User: A tryptophan sits on a strand of the binding site in my target, a two-component hybrid sensor and regulator from Cyanobacteriota, or possibly one domain of it.

Target: MVSHPGSFESAAIHVLLVEDNPDDAVLIRRTFLRAGREHWKLAQVERLEEAISICKEYRADTGQNFDVILLDLRLPDSTGLETVVRFRRAVPDVPVVVITAIDDEDLALASIRAGVQDYLTKDDITIQQLLRSVRFAIERSAALSQN

Starting minibinder: QALPFLSPDSRVVELEYDADTREAFYLTRSDSGRLRVWREDEDGRISLIYDSDGPSVDPNFEVDLVQPPGRKIPRLRIRRRQ

Predicted complex (target, then binder):
Amino acid sequence: MVSHPGSFESAAIHVLLVEDNPDDAVLIRRTFLRAGREHWKLAQVERLEEAISICKEYRADTGQNFDVILLDLRLPDSTGLETVVRFRRAVPDVPVVVITAIDDEDLALASIRAGVQDYLTKDDITIQQLLRSVRFAIERSAALSQN
Amino acid sequence: QALPFLSPDSRVVELEYDADTREAFYLTRSDSGRLRVWREDEDGRISLIYDSDGPSVDPNFEVDLVQPPGRKIPRLRIRRRQ
């Protein structure tokens, strides 16, 4: 009796992808289809303001947060470190993994210091590395919440 | 480049993946607000199972879109019929 979408199934991993480039979104989505062992529910938005709004709406509706946010730092309404800072300020309790084309070591370090769980560049990442980073971010966040 | 079954004026709002059946379900929205649900089976075949502006599309699936007041994104429920 496994219910599919709309059931808010606790076994499913809930992801929010914040990405405005449709080709990049396709590649990222394919990562989760290839996981094979997890049930994934992935919502997509293209703008930072939509990401903040949906996170608050989801929390209000379900009493729960997304398990992880996949955040691009080059969005129509925000670029760079400001994207991380604005999101983290508005939605402080959800783990964030940055996935971006911006290959800037100073930005990566600043993002980590701002509380991002990992910083991944699109050009360098494999499917396995993305999955590992996502799973670790979820696990680390869950551990901090319980202990 | 994008999903080949999706017209340029439509975007994926939500993807759901069922690891037991290895099926994916895509909720898409057009610029006019038309909502569709697409099913991708484990072989990668895509079929339309729901269209907000059309007749019932796939009798093997029950699809509910629930739009609670004040929400920007509808909730999608998909159930395979017996």

How do they meet?

Model: The structures and outcomes here all come from computation, not from measurement. The binder's first strand pairs with that target strand: binder V13, L15 and Y17 form backbone hydrogen bonds with target Q44, L42 and W40, respectively. Binder residues from R71 to R75 reach a target helix bearing I54, E57 and D61. Each variant is compared with the running best, initially this design.

User: Do L3->V and Y17->I hurt binding?

Model: Yes, predicted binding is far worse, with no reliable pose. Binder L3, in a loop, originally rests on target V26, while binder Y17 lies against target L33 and W40 and hydrogen-bonds to the L33 backbone. Isoleucine lacks the ring and hydroxyl, a plausible cost, though either edit could be responsible.

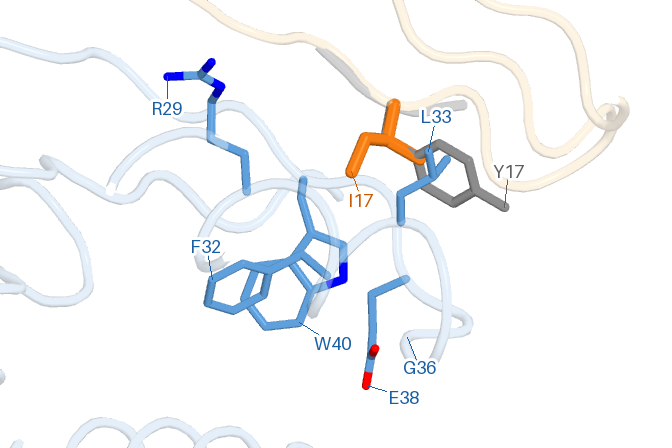
Binder Y17->I beside target L33 and W40, with the old side chain gray, the new one orange and target residues blue. These views use one predicted model apiece and draw its polar contacts as dashes; the discussion ignores those that don't recur across predictions.

User: Would the variant with L3->F and I73->K bind less well than the running best?

Model: Yes, it is predicted to bind far less well, and its placement is uncertain. Phenylalanine adds bulk by target V26, and lysine puts charge where the binder's loop meets target I54. Either might spoil a nonpolar contact.

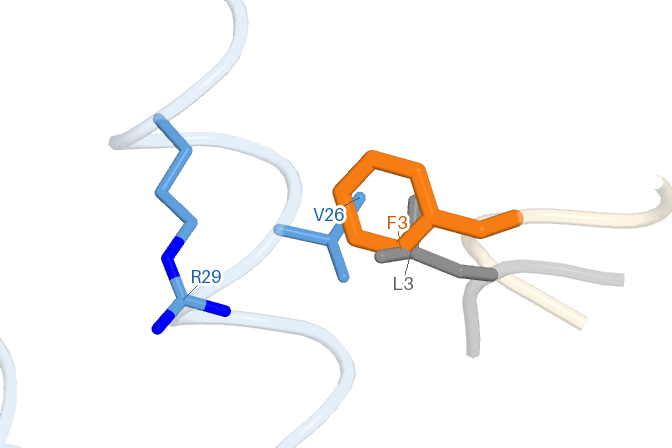
Binder L3->F beside target V26 and R29.

User: Would you expect A19->N and I78->L to destabilise the complex?

Model: Yes, severe destabilisation is predicted, with no convincing arrangement. Binder A19 nestles in a loop against target R37, E38 and H39, where asparagine may not fit. Binder I78, on the sixth strand, has no consistent target contact, but changing it could affect the fold.

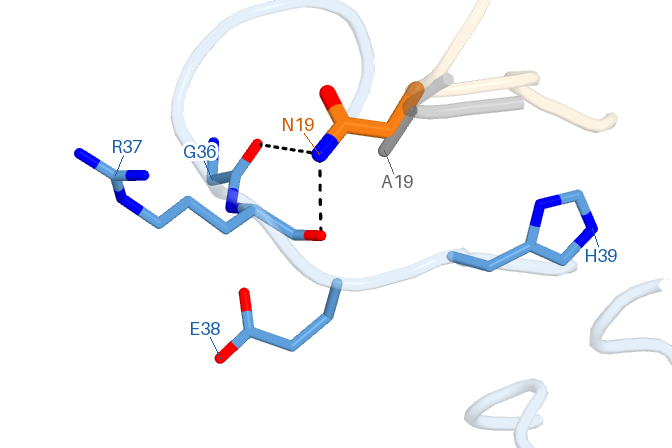
Binder A19->N beside target R37, E38 and H39.

User: Do V13->Y and D20->S hurt binding?

Model: Yes, predicted binding drops sharply, leaving the pose unresolved. Binder V13 pairs with target Q44 through its backbone, so valine's preference for strands may matter. Serine also shortens and neutralises the binder loop residue lying against target H39.

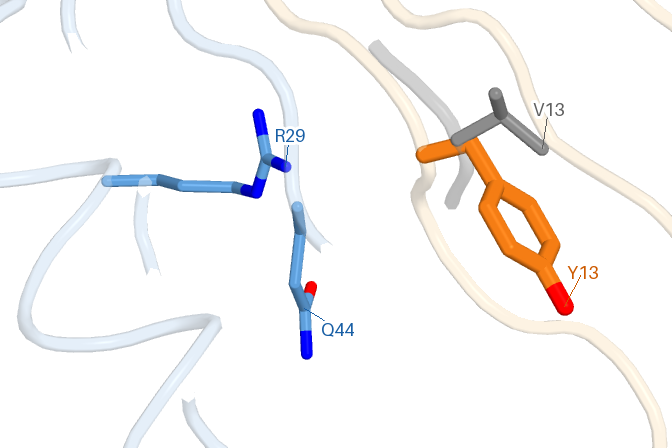
Binder V13->Y beside target R29 and Q44.

User: Would a variant with L3->I and R71->K bind less well?

Model: Yes, far less well in the prediction, which gives no dependable pose. Binder R71 lies against target E57 and forms a salt bridge with D61. Lysine keeps the charge but has less reach, while isoleucine changes the branching by target V26. Either shape change may matter.

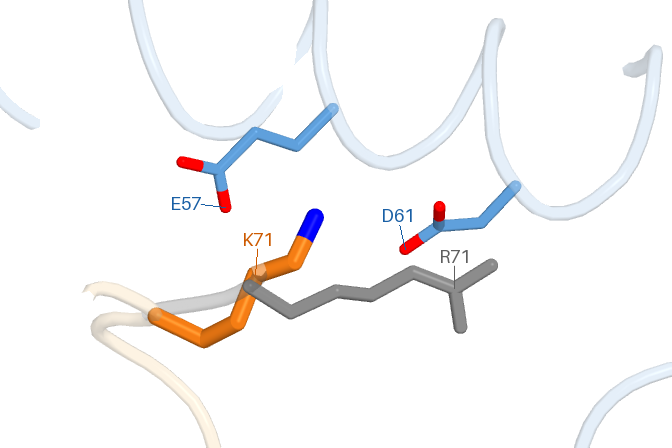
Binder R71->K beside target E57 and D61.

User: Would you expect L3->N and E16->R to destabilise the complex?

Model: Yes, the modelled complex is less stable, and its geometry is uncertain. Binder E16, on the first strand, forms a salt bridge with target K41, which arginine would probably repel. Polar asparagine also seems a poor partner for target V26.

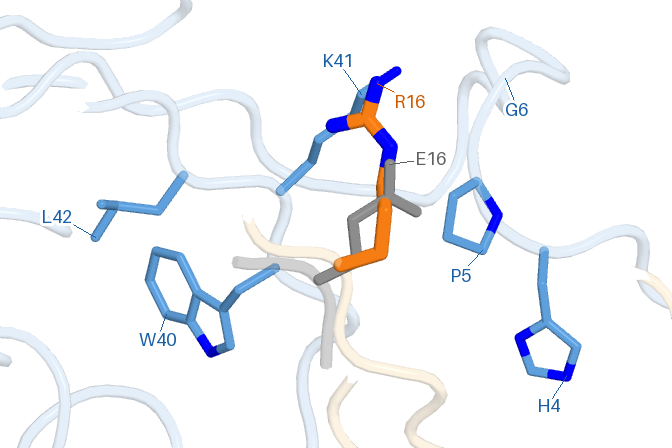
Binder E16->R, overlaid on the earlier design's pose, near target W40, K41 and L42.

User: Do D20->E and A24->S hurt binding?

Model: Yes, predicted binding weakens. Binder D20 rests against target H39, whereas the longer glutamate only grazes H39 and S7. Binder position 24, on the second strand, brushes target L33 either way. Binder Y17 also loses its packing against target W40, which may contribute.

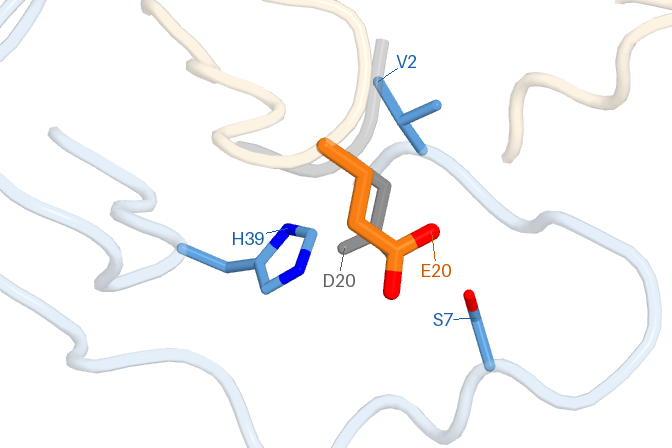
Binder D20->E beside target S7 and H39.

User: Would the variant with L3->I and A19->I bind less well?

Model: Yes, much weaker binding is predicted, with no trustworthy placement. Binder A19 sits close enough for its backbone to hydrogen-bond to target H39, so a branched side chain may crowd that spot. The edit beside target V26 could share the blame.

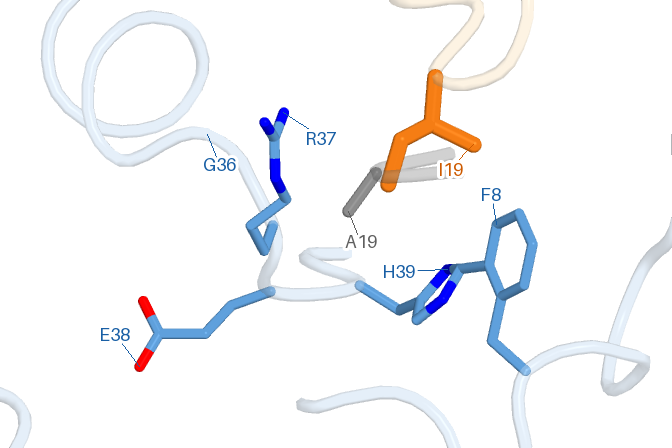
Binder A19->I beside target R37, E38 and H39.

User: Would you expect I73->L and R77->S to destabilise the complex?

Model: No, computed stability stays about the same. Binder L73 keeps the contact with target I54, adds A43 and makes a backbone hydrogen bond to E57. On the sixth strand, serine gives up a faint contact with target G6. The extra contacts bring no net gain, so the start remains the running best.

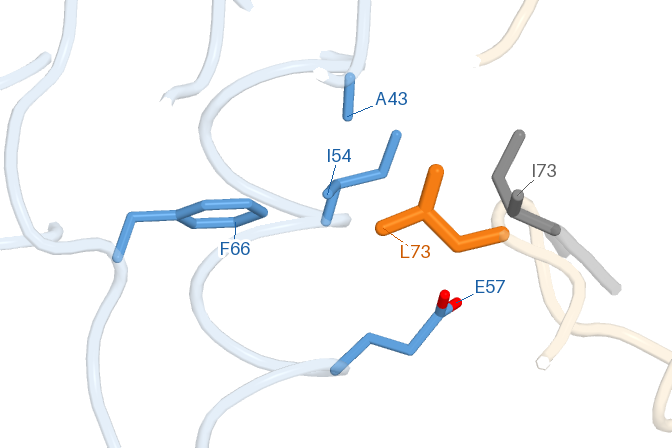
Binder I73->L beside target A43, I54 and E57.

User: Do L15->F and R77->P hurt binding?

Model: Yes, predicted binding suffers greatly, and no clear pose emerges. Binder L15 lies against target R29 and L33, where phenylalanine adds bulk. Binder R77 hardly reaches the target, but proline removes a backbone hydrogen-bond donor and could disrupt its strand.

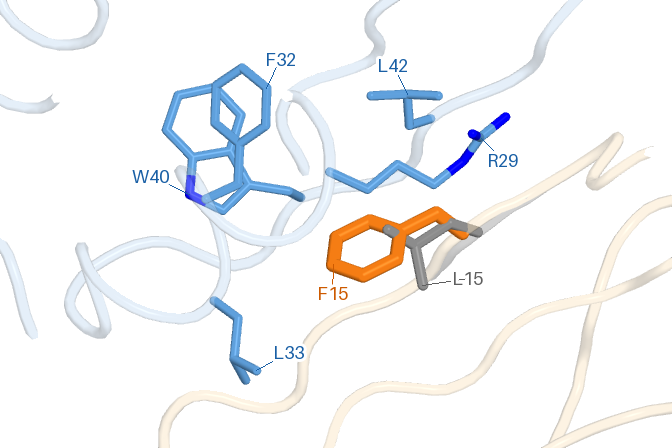
Binder L15->F beside target R29, L33 and L42.

User: Would a variant with A19->G and A24->R bind less well?

Model: Yes, it is expected to bind far less well, with its placement in doubt. Glycine removes the methyl beside target R37 to H39 and may loosen the loop. Arginine brings a long, charged side chain near target L33, where it may be hard to accommodate.

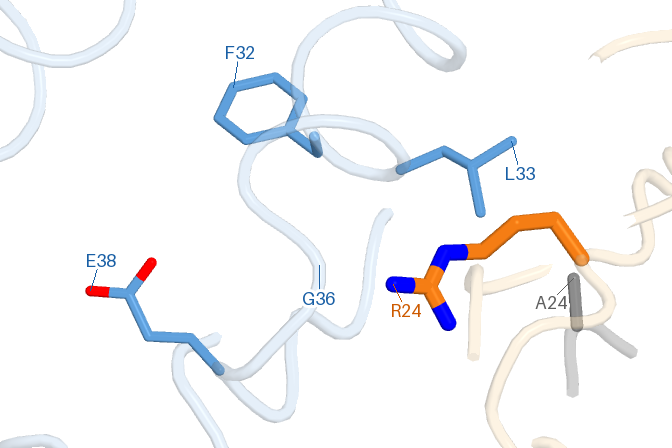
Binder A24->R beside target F32, L33 and E38.

User: Would you expect K72->I and P74->R to destabilise the complex?

Model: No, the complex is predicted to be more stable, and this becomes the running best. Binder I72 keeps the backbone hydrogen bond to target E57 and adds packing against E50 and I54. Neither proline nor arginine at binder position 74 holds a steady target contact.

The pose shifts too: binder I73 moves from target I54 to E57 and Y58, and binder D18 meets target F8. Better nonpolar coverage of the helix is a plausible reason, though removing proline may also let the loop settle differently.

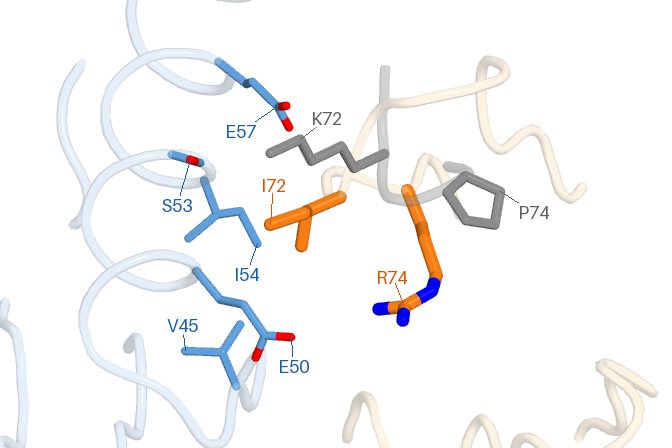
Binder K72->I and P74->R near target E50, I54 and E57.

User: With those edits carried forward, do A2->L and R75->M hurt binding?

Model: Yes, predicted binding is far poorer, without a reliable pose. Binder A2, in a loop, only skims target V26, and in the running best binder R75 no longer bridges to target D61. These contacts don't explain the loss.

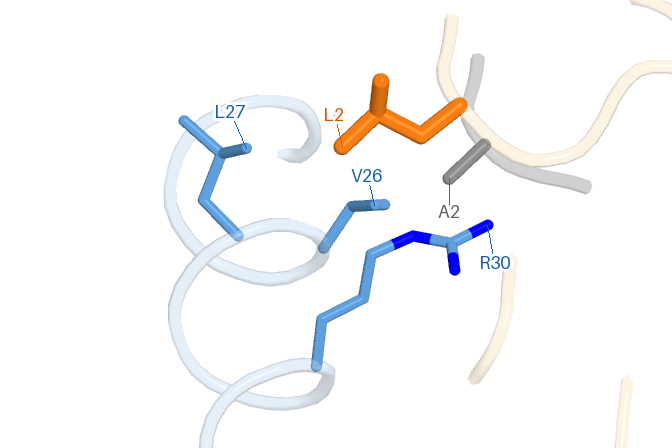
Binder A2->L beside target V26, L27 and R30.

User: Would the variant with E14->M and E40->W bind less well than the running best?

Model: Yes, far less well as modelled, with no settled arrangement. Binder E14 now lies against target A43, and binder E40, on the third strand, forms a salt bridge with target R34. Both edits remove negative charge, and bulky tryptophan cannot replace that bridge, a possible cause.

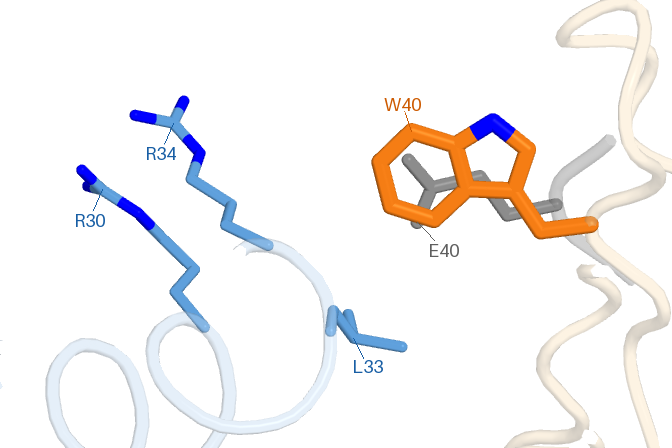
Binder E40->W beside target R30, L33 and R34.

User: Would you expect P59->A and R75->E to destabilise the complex?

Model: Yes, a large loss of stability is predicted. Neither binder position steadily touches the target before or after. Elsewhere, target E57 loses its salt bridge with binder R71 and its hydrogen bond with the binder's I73 backbone, and binder D18 leaves target F8. The effect looks indirect, perhaps from reversing a charge near the acidic helix or relaxing the loop at position 59.

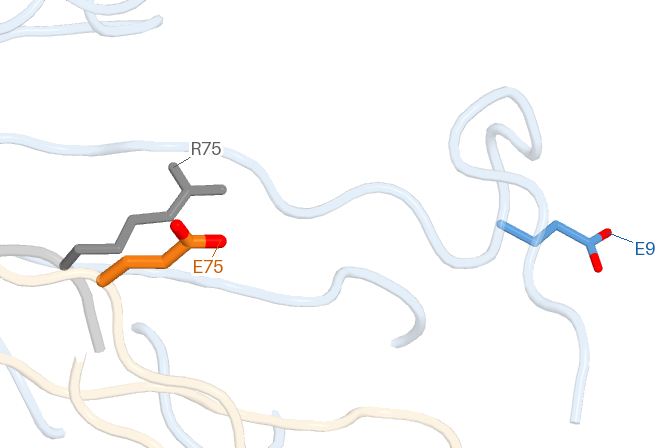
Binder R75->E with target E9.

User: Do L15->F and R74->K hurt binding?

Model: Yes, predicted binding is worse. Binder F15 retains leucine's contacts with target R29 and L33 and its backbone pairing with L42, and adds packing against L42. Binder position 74 still has no steady partner, but binder I73 loses its backbone hydrogen bond to target E57, suggesting a disturbed loop.

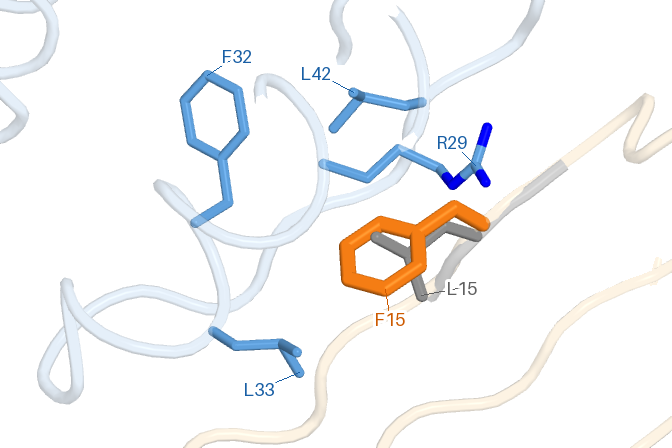
Binder L15->F near target R29, F32, L33 and L42.

User: Would a variant with L15->F and L65->A bind less well?

Model: No, it is predicted to bind far better and becomes the running best. Binder F15 again adds packing against target L42, while binder position 65, on the fifth strand, has no steady target contact either way. Binder I73 regains target I54 and binder R74 hydrogen-bonds to the target's Q44 backbone, although binder D18 leaves target F8.

Since L15->F also appears in two poorer variants, the ring alone cannot take the credit. Its value may depend on the accompanying edit, or L65->A may help by altering the binder's own packing.

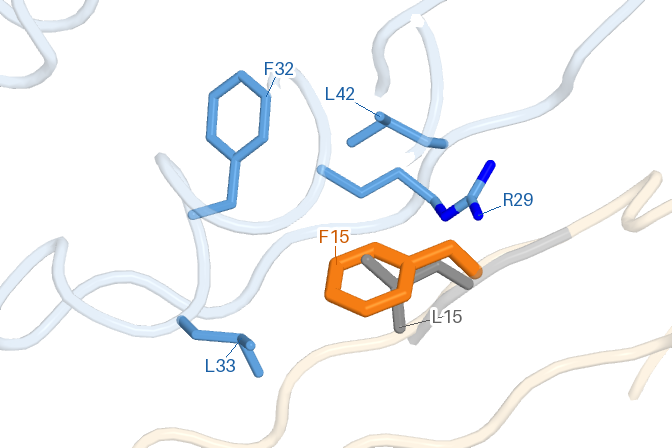
Binder L15->F with target R29, F32, L33 and L42.

User: Which design is best overall?

Model: The one carrying L15->F, L65->A, K72->I and P74->R. Its interface is confidently modelled, and its predicted binding is far better than the start's.

Final sequence: QALPFLSPDSRVVEFEYDADTREAFYLTRSDSGRLRVWREDEDGRISLIYDSDGPSVDPNFEVDAVQPPGRIIRRLRIRRRQ

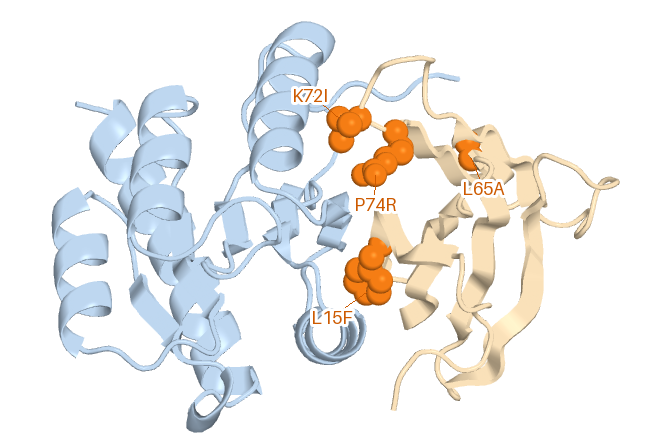
The whole final complex, with the target pale blue, the binder pale orange and side chains that differ from the start as orange spheres.

User: What does this target want from a binder?

Model: The predictions favor a strand that pairs with target W40, L42 and Q44 through binder positions 17, 15 and 13. Large hydrophobic or aromatic side chains, here binder F15 and Y17, cover target L33 and its neighbours. Small A19 and short D20 follow, fitting beside target H39.

They also favor a binder loop along the target's helix, with R71 supplying positive charge for target D61, and nonpolar I72 and I73 covering target I54 while their backbones bond to E57. Binder R74 reaches the target's Q44 backbone, and F15 fares best alongside A65.

Because the edits come in pairs, the warnings are tentative. The predictions disfavor variants that replace binder L3, resize A19 or D20, lose the Y17 ring, put charge at position 73 or proline in the sixth strand, or remove or reverse the charges at binder E14, E16, E40 and R75.